Designing a minibinder against a bacterial PaaI family thioesterase

This site on a bacterial PaaI family thioesterase mixes greasy side chains with acidic groups and exposed backbone, spread over helix, strand and loop. A binder has to cover the nonpolar surface while compensating polar groups for the water it displaces.

Target sequence: MVAVESGRIRMRLSLRPEHLAPNGFLHAAVMITLADTACGYGALANLPQGASNFTTVELKCNFLGTARDGAIACDATPVHLGRSTQVWDAEVRDEASGQRLAMFRCTQLVLWPRS

The starting binder has 73 residues and meets the target with its first and third helices: SNASEEVLGLLEALLFVMKNKDFMSKEEVMSRLESIKKKAEEALKKYPDDPEIQKVLKQVLRVVKRNMKIAQQ

Computed backbone of the complex, before any changes:
Amino acid sequence: MVAVESGRIRMRLSLRPEHLAPNGFLHAAVMITLADTACGYGALANLPQGASNFTTVELKCNFLGTARDGAIACDATPVHLGRSTQVWDAEVRDEASGQRLAMFRCTQLVLWPRS
Amino acid sequence: SNASEEVLGLLEALLFVMKNKDFMSKEEVMSRLESIKKKAEEALKKYPDDPEIQKVLKQVLRVVKRNMKIAQQ
């Protein structure tokens, strides 16, 4: 599921057994991957004209909860869309309950072709 | 929706190329970019009345075409 209005990206992941750690809790890395991917889609969809790519130079994730089944949803929103950098926020939530599972922020370096 | 899922697939394919192109041959990069280009062009025709989808597809095409030029250098 993708929402592309106003630069937002919404993504959904149906949970499978491989997404869970041996203790039955959602792997932190799964939530980071989902959020980083959503922000990457946002960056590509909002690159300044003439830019060729981006690269992530920093990310931070705070884990606030977990999920064991069903689906999780991620909403990525732009904080700053500059010519040199972009900053993106993402939230990961349990789809059914709406409980916040993670807060994520990353900084993208905008890449320009050589002249 | 079908439009949203199609756009997501194109963004996924594009992100994969953009993150991994330094570990791919020029031929593989061009092949993947050409595939994305054709699918994006087709999607533009499928969803003519969705301005948000149109905007994202045009942006995908812009990035793809720029990177095809770079890959040929």

Every structure and outcome here is computed, and none is measured in the lab. Each round makes one or more swaps in the parent sequence, the best design so far. Target residues are marked as such; all others are the binder's.

Round 1. Lys19 in helix 1 forms a salt bridge with target Asp36, and Glu52 in helix 3 touches target Glu5. Is Lys19Asp/Glu52His expected to bind better or worse than the parent sequence? Prediction: Worse; binding drops. His52 still touches target Glu5, but Asp19 only grazes target Asn53. Losing the bridge is a plausible cause, though the two swaps are not separated.

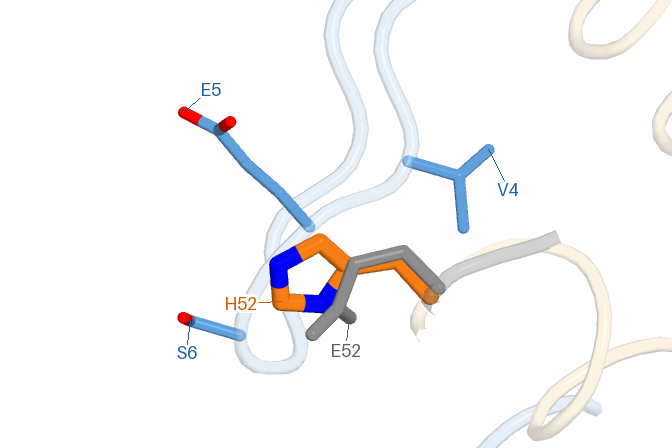
Glu52His beside target Val4, Glu5 and Ser6, with the old side chain gray, the new one orange and target residues blue. Throughout, dashed lines are the polar contacts of just the one model drawn; only those that persist from model to model count as bonds in the text.

Round 2. Does Lys19Pro, which replaces only the partner of target Asp36, make the modelled binder stickier? Prediction: No, far less sticky. No reliable bound arrangement emerges. Proline removes the charge and lacks a backbone NH, so it probably disturbs helix 1 too.

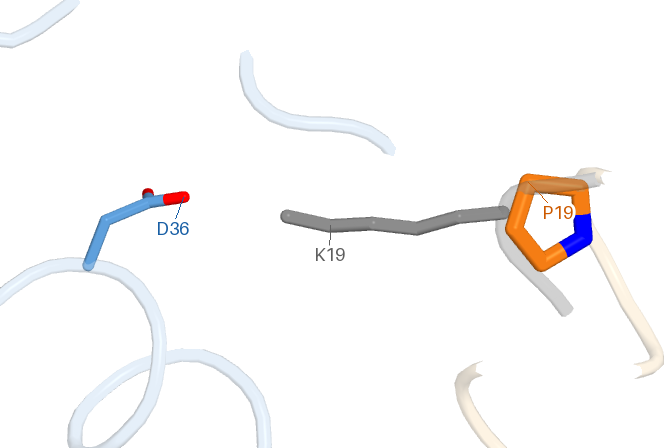
Lys19Pro with target Asp36.

Round 3. Arg66 in helix 3 rests against target Ser52 and Pro113. Is Arg66Ser an improvement on the parent sequence? Prediction: No, roughly equal. Serine keeps only target Ser52, which Asn67 stops resting against, while Leu11, Met18 and Val63 gain target Leu44. Arginine's charge appears dispensable.

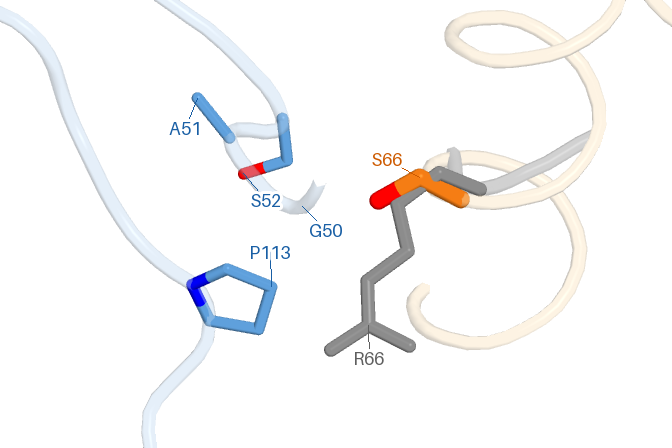
Arg66Ser with target Gly50, Ala51, Ser52 and Pro113.

Round 4. Leu8 in helix 1 lies against target Val2 and Tyr41. Would Leu8Met be expected to bind better or worse? Prediction: Neither; about the same. Methionine keeps both contacts and adds target Val4 and Ile9. Either greasy side chain seems adequate for this patch.

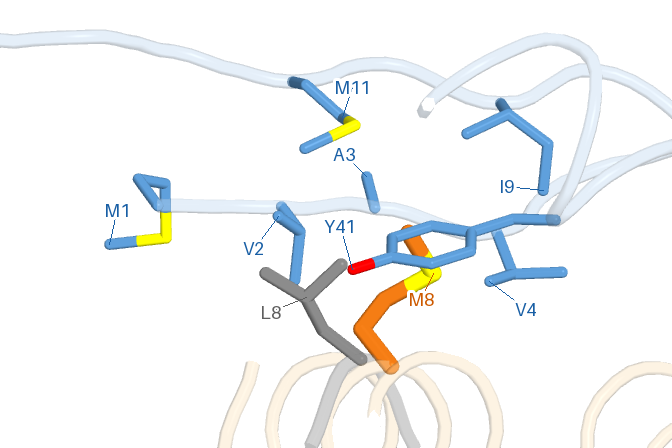
Leu8Met with target Val2, Val4, Ile9, Met11 and Tyr41.

Round 5. Met18 in helix 1 leans on target Asn53 and makes a backbone hydrogen bond to it, while Lys21, in a loop, just brushes it. Does Met18Gln/Lys21Leu raise or lower computed binding? Prediction: Binding drops. Gln18 keeps the contact without the hydrogen bond, and Leu21 remains peripheral. The lost bond may matter, but neither swap is tested alone.

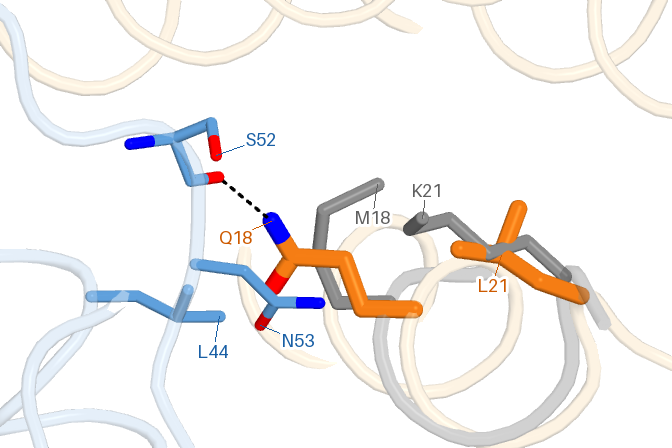
Met18Gln/Lys21Leu with target Leu44, Ser52 and Asn53.

Round 6. Does Met18Phe, at the same contact with target Asn53, make the modelled binder stickier? Prediction: No, much less sticky. Phenylalanine touches target Leu44 and Asn53, but the hydrogen bond is again absent. Greasiness alone seems insufficient; methionine's slender, flexible, nonpolar chain may let the backbone settle into place.

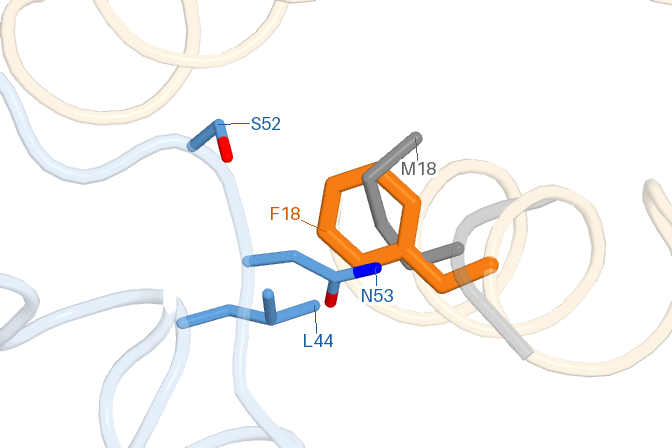
Met18Phe with target Leu44, Ser52 and Asn53.

Round 7. Ser4 in helix 1 touches target Val2. Gln59 in helix 3 touches target Ala45 and hydrogen bonds to the backbone of target Leu44 and Leu47. Is Ser4His/Gln59Asn an improvement? Prediction: Yes, an improvement, and both swaps are carried forward. His4 spans target Val2, Ala3 and Val4, hydrogen bonding to the backbone of the last, and the shorter Asn59 bonds to the backbone of target Ala45. Leu11 also gains target Ala45, and Arg62 bonds to the backbone of target Leu47. Better pairing with exposed backbone may explain the gain, which cannot be assigned to either swap.

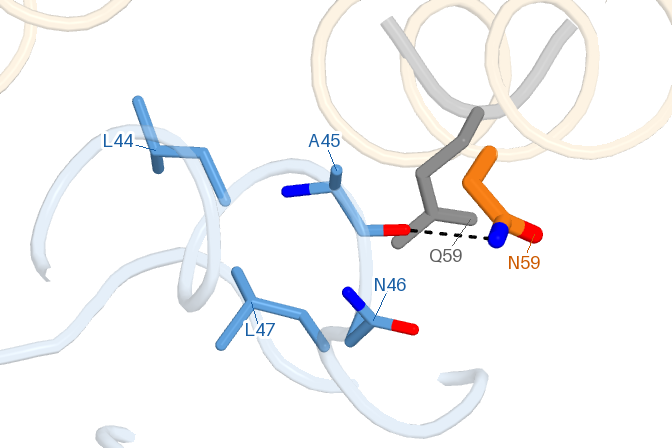
Gln59Asn with target Leu44, Ala45, Asn46 and Leu47.

Round 8. In helix 3, Glu52 touches target Glu5 and hydrogen bonds to the backbone of target Ser6, while Asn67 touches target Ser52 and bonds to its backbone. Would Glu52Arg/Asn67Leu be expected to bind better or worse? Prediction: Far worse than the parent sequence. The binder's placement becomes uncertain. Leucine's side chain cannot hydrogen bond, and arginine reverses a charge, so either could be responsible.

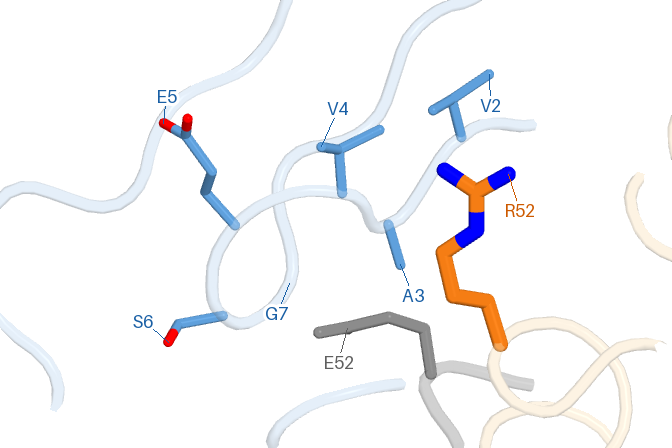
Glu52Arg with target Val2 through Gly7.

Round 9. Val7 in helix 1 sits against target Val4. Is Val7Ala expected to bind better or worse? Prediction: Better; binding improves, and the swap is kept. Alanine still touches target Val4, and the Lys19 salt bridge to target Asp36, missing from the parent's model, returns. Asn67 no longer rests against target Ser52. A smaller side chain may let helix 1 seat more favorably.

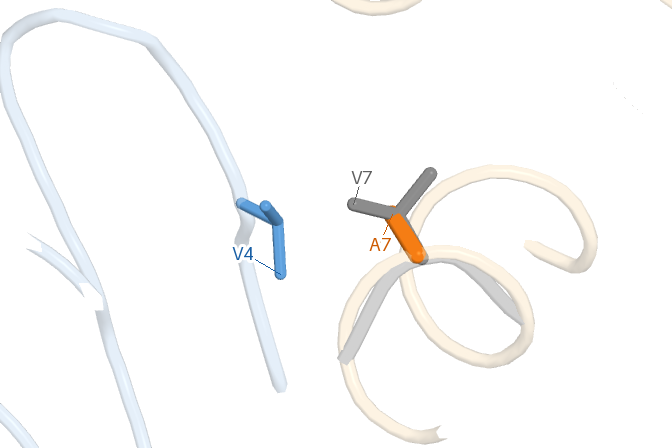
Val7Ala with target Val4.

Round 10. Lys55 in helix 3 lies against target Ser6. Does Lys55Arg make the modelled binder stickier? Prediction: No, far less sticky. Arginine hydrogen bonds to target Asn46 instead, while His4 loses target Val2 and Ala7 loses target Val4. Although the charge is unchanged, the broader guanidinium group may shift the binder off those contacts.

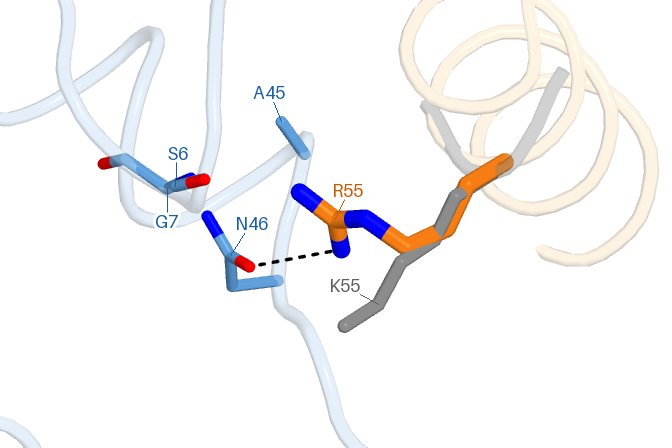
Lys55Arg with target Ser6, Gly7, Ala45 and Asn46.

Round 11. Ala7 touches target Val4, and Val63 in helix 3 touches target Leu47. Is Ala7Val/Val63Ile an improvement? Prediction: No, a step backward. Both contacts persist, Ile63 adds target Leu44 and Leu8 adds target Ile9, but Asn59 stops resting on target Ala45. Undoing the favorable alanine swap could explain the drop, leaving isoleucine's own effect unknown.

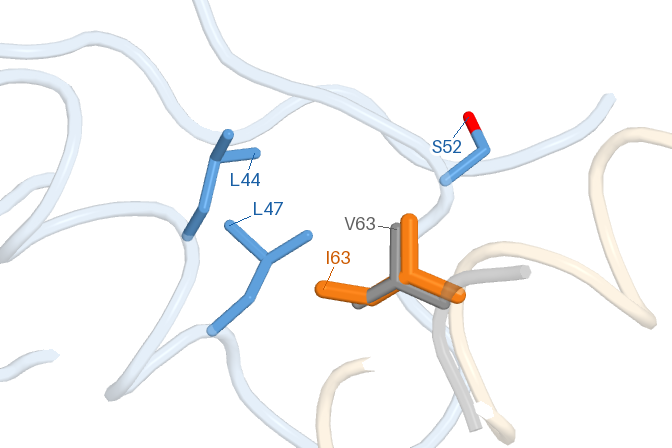
Val63Ile with target Leu44, Leu47 and Ser52.

Round 12. The binder's Glu5, in helix 1, touches target Val2. Would Glu5Trp be expected to bind better or worse? Prediction: Much worse than the parent sequence. Tryptophan finds no lasting partner, and Ala7 loses target Val4, though Leu15 gains target Gly40. The bulky ring may unsettle the start of the helix.

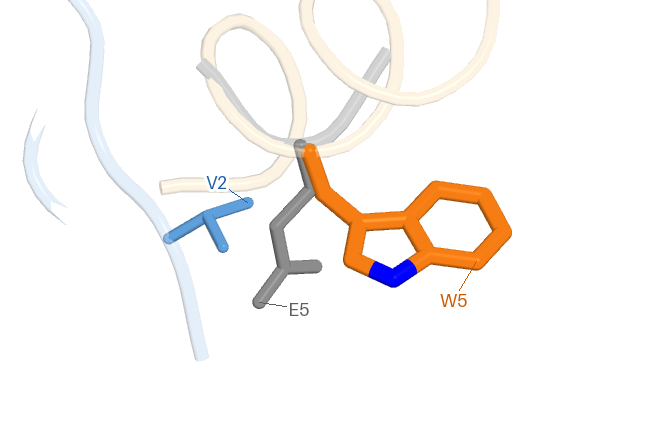
Glu5Trp with target Val2.

Round 13. Met18 touches and hydrogen bonds to target Asn53, whereas Lys46 in helix 2 has no consistent target contact. Does Met18Arg/Lys46Glu raise or lower computed binding? Prediction: Binding drops sharply. No dependable complex emerges. Round 6 makes position 18 the likelier cause, but the charge reversal in helix 2 may contribute.

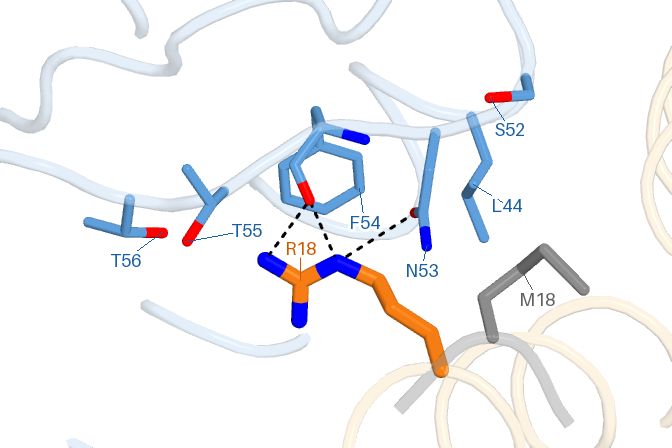
Met18Arg with target Leu44 and Ser52 through Thr56.

Round 14. Glu52 now hydrogen bonds to both the backbone and side chain of target Ser6. Does Glu52Ser make the modelled binder stickier? Prediction: No, about equally sticky. Serine only skims target Val4, Glu5 and Ser6. The lost bonds seem worth little, perhaps because water replaces them.

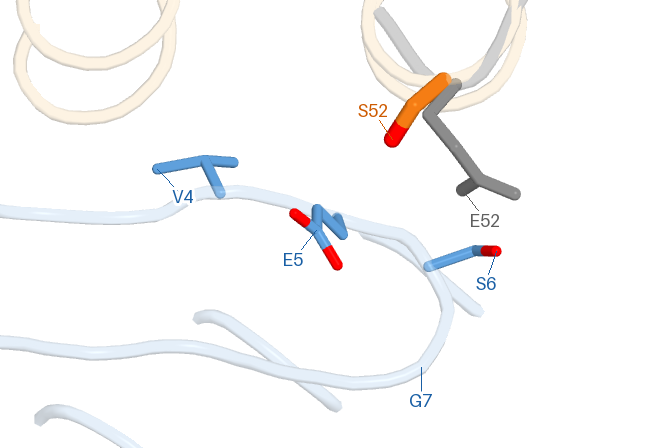
Glu52Ser with target Val4, Glu5, Ser6 and Gly7.

Round 15. Arg66 now rests on target Gly50 and Ser52. Is Arg66Leu an improvement? Prediction: Yes, an improvement, and it becomes the parent sequence. Leucine keeps both contacts and adds target Pro113, though Asn59 sits less closely against target Ala45. Since serine makes little difference in an earlier parent, the gain probably comes from nonpolar coverage more than from removing the charge.

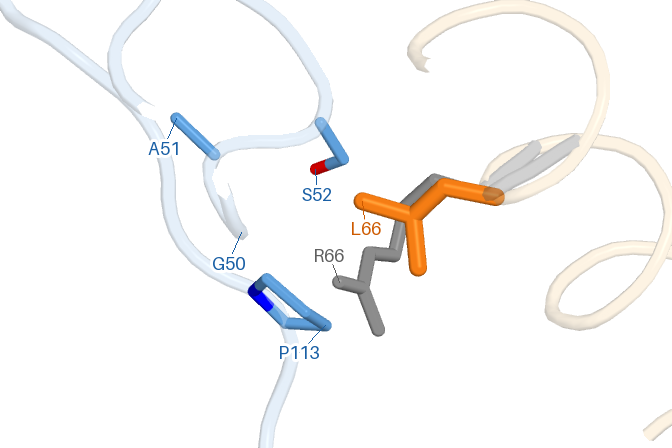
Arg66Leu with target Gly50, Ala51, Ser52 and Pro113.

Round 16. Glu52 touches target Glu5 and hydrogen bonds to target Ser6. Would Glu52Asp be expected to bind better or worse? Prediction: Neither; about the same. The shorter acid loses those bonds and still touches target Glu5, bringing like charges close, while His4 loses target Val2. This position again appears tolerant.

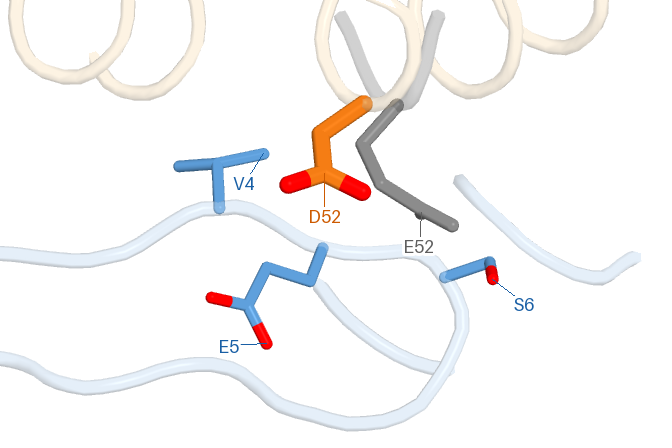
Glu52Asp with target Val4, Glu5 and Ser6.

Round 17. Leu11 in helix 1 nestles against target Tyr41 and Ala45. Is Leu11Tyr expected to bind better or worse? Prediction: Far worse; binding drops steeply. Tyrosine adds target Leu44, Met18 gains target Leu44 and Phe54, and Asn59 bonds to the backbone of target Leu44. However, His4, Ala7 and Leu8 lose target Val2, Val4 and Met11, respectively. The larger ring may pry the start of helix 1 away.

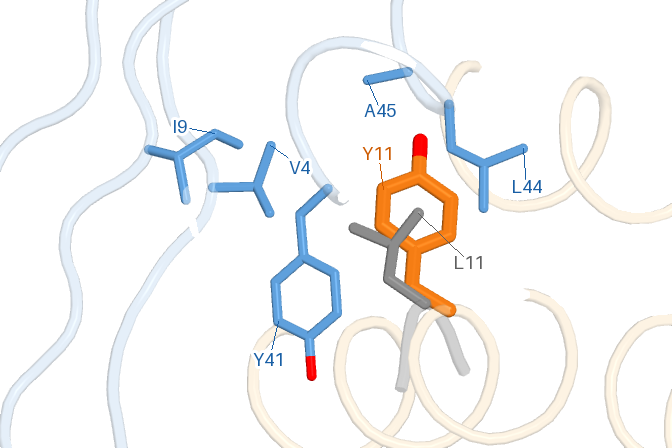
Leu11Tyr with target Val4, Ile9, Tyr41, Leu44 and Ala45.

The best design overall comes from round 15, carries Ser4His/Val7Ala/Gln59Asn/Arg66Leu, and is predicted to bind far better than the start, with a confidently modelled interface: SNAHEEALGLLEALLFVMKNKDFMSKEEVMSRLESIKKKAEEALKKYPDDPEIQKVLKNVLRVVKLNMKIAQQ

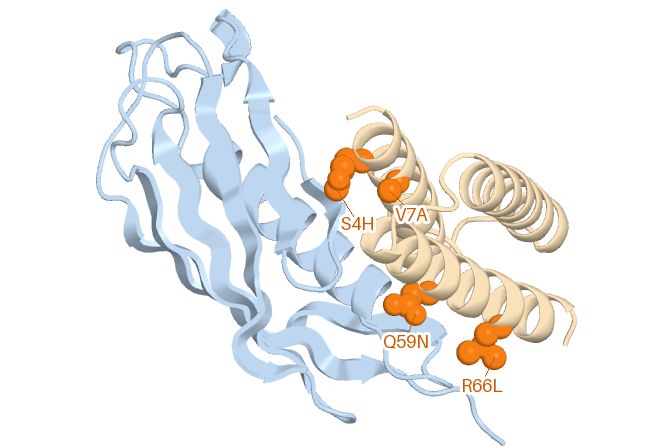
The final complex, with the target pale blue, the binder pale orange and side chains that differ from the start as orange spheres.

Along helix 1, the predictions favor a closely fitting, mostly nonpolar face: small Ala7 against target Val4, leucine or methionine at position 8, and Leu11 against target Tyr41 and Ala45. Leu14 and Leu15, never varied, cover target Leu44. Farther along, they favor flexible Met18 at target Asn53 and positive Lys19 opposite target Asp36.

Elsewhere they favor hydrogen bonds to the target's backbone, from His4 and Asn59 (tested only together), with Arg62 and Asn67 supplying others. Helix 3 does best with Lys55 beside target Ser6 and nonpolar Leu66 over target Pro113, while position 52 accepts glutamate, aspartate or serine. The swaps to avoid, by these predictions, are aromatic rings at positions 5, 11 and 18, proline at 19 and arginine at 55, even where they add contacts.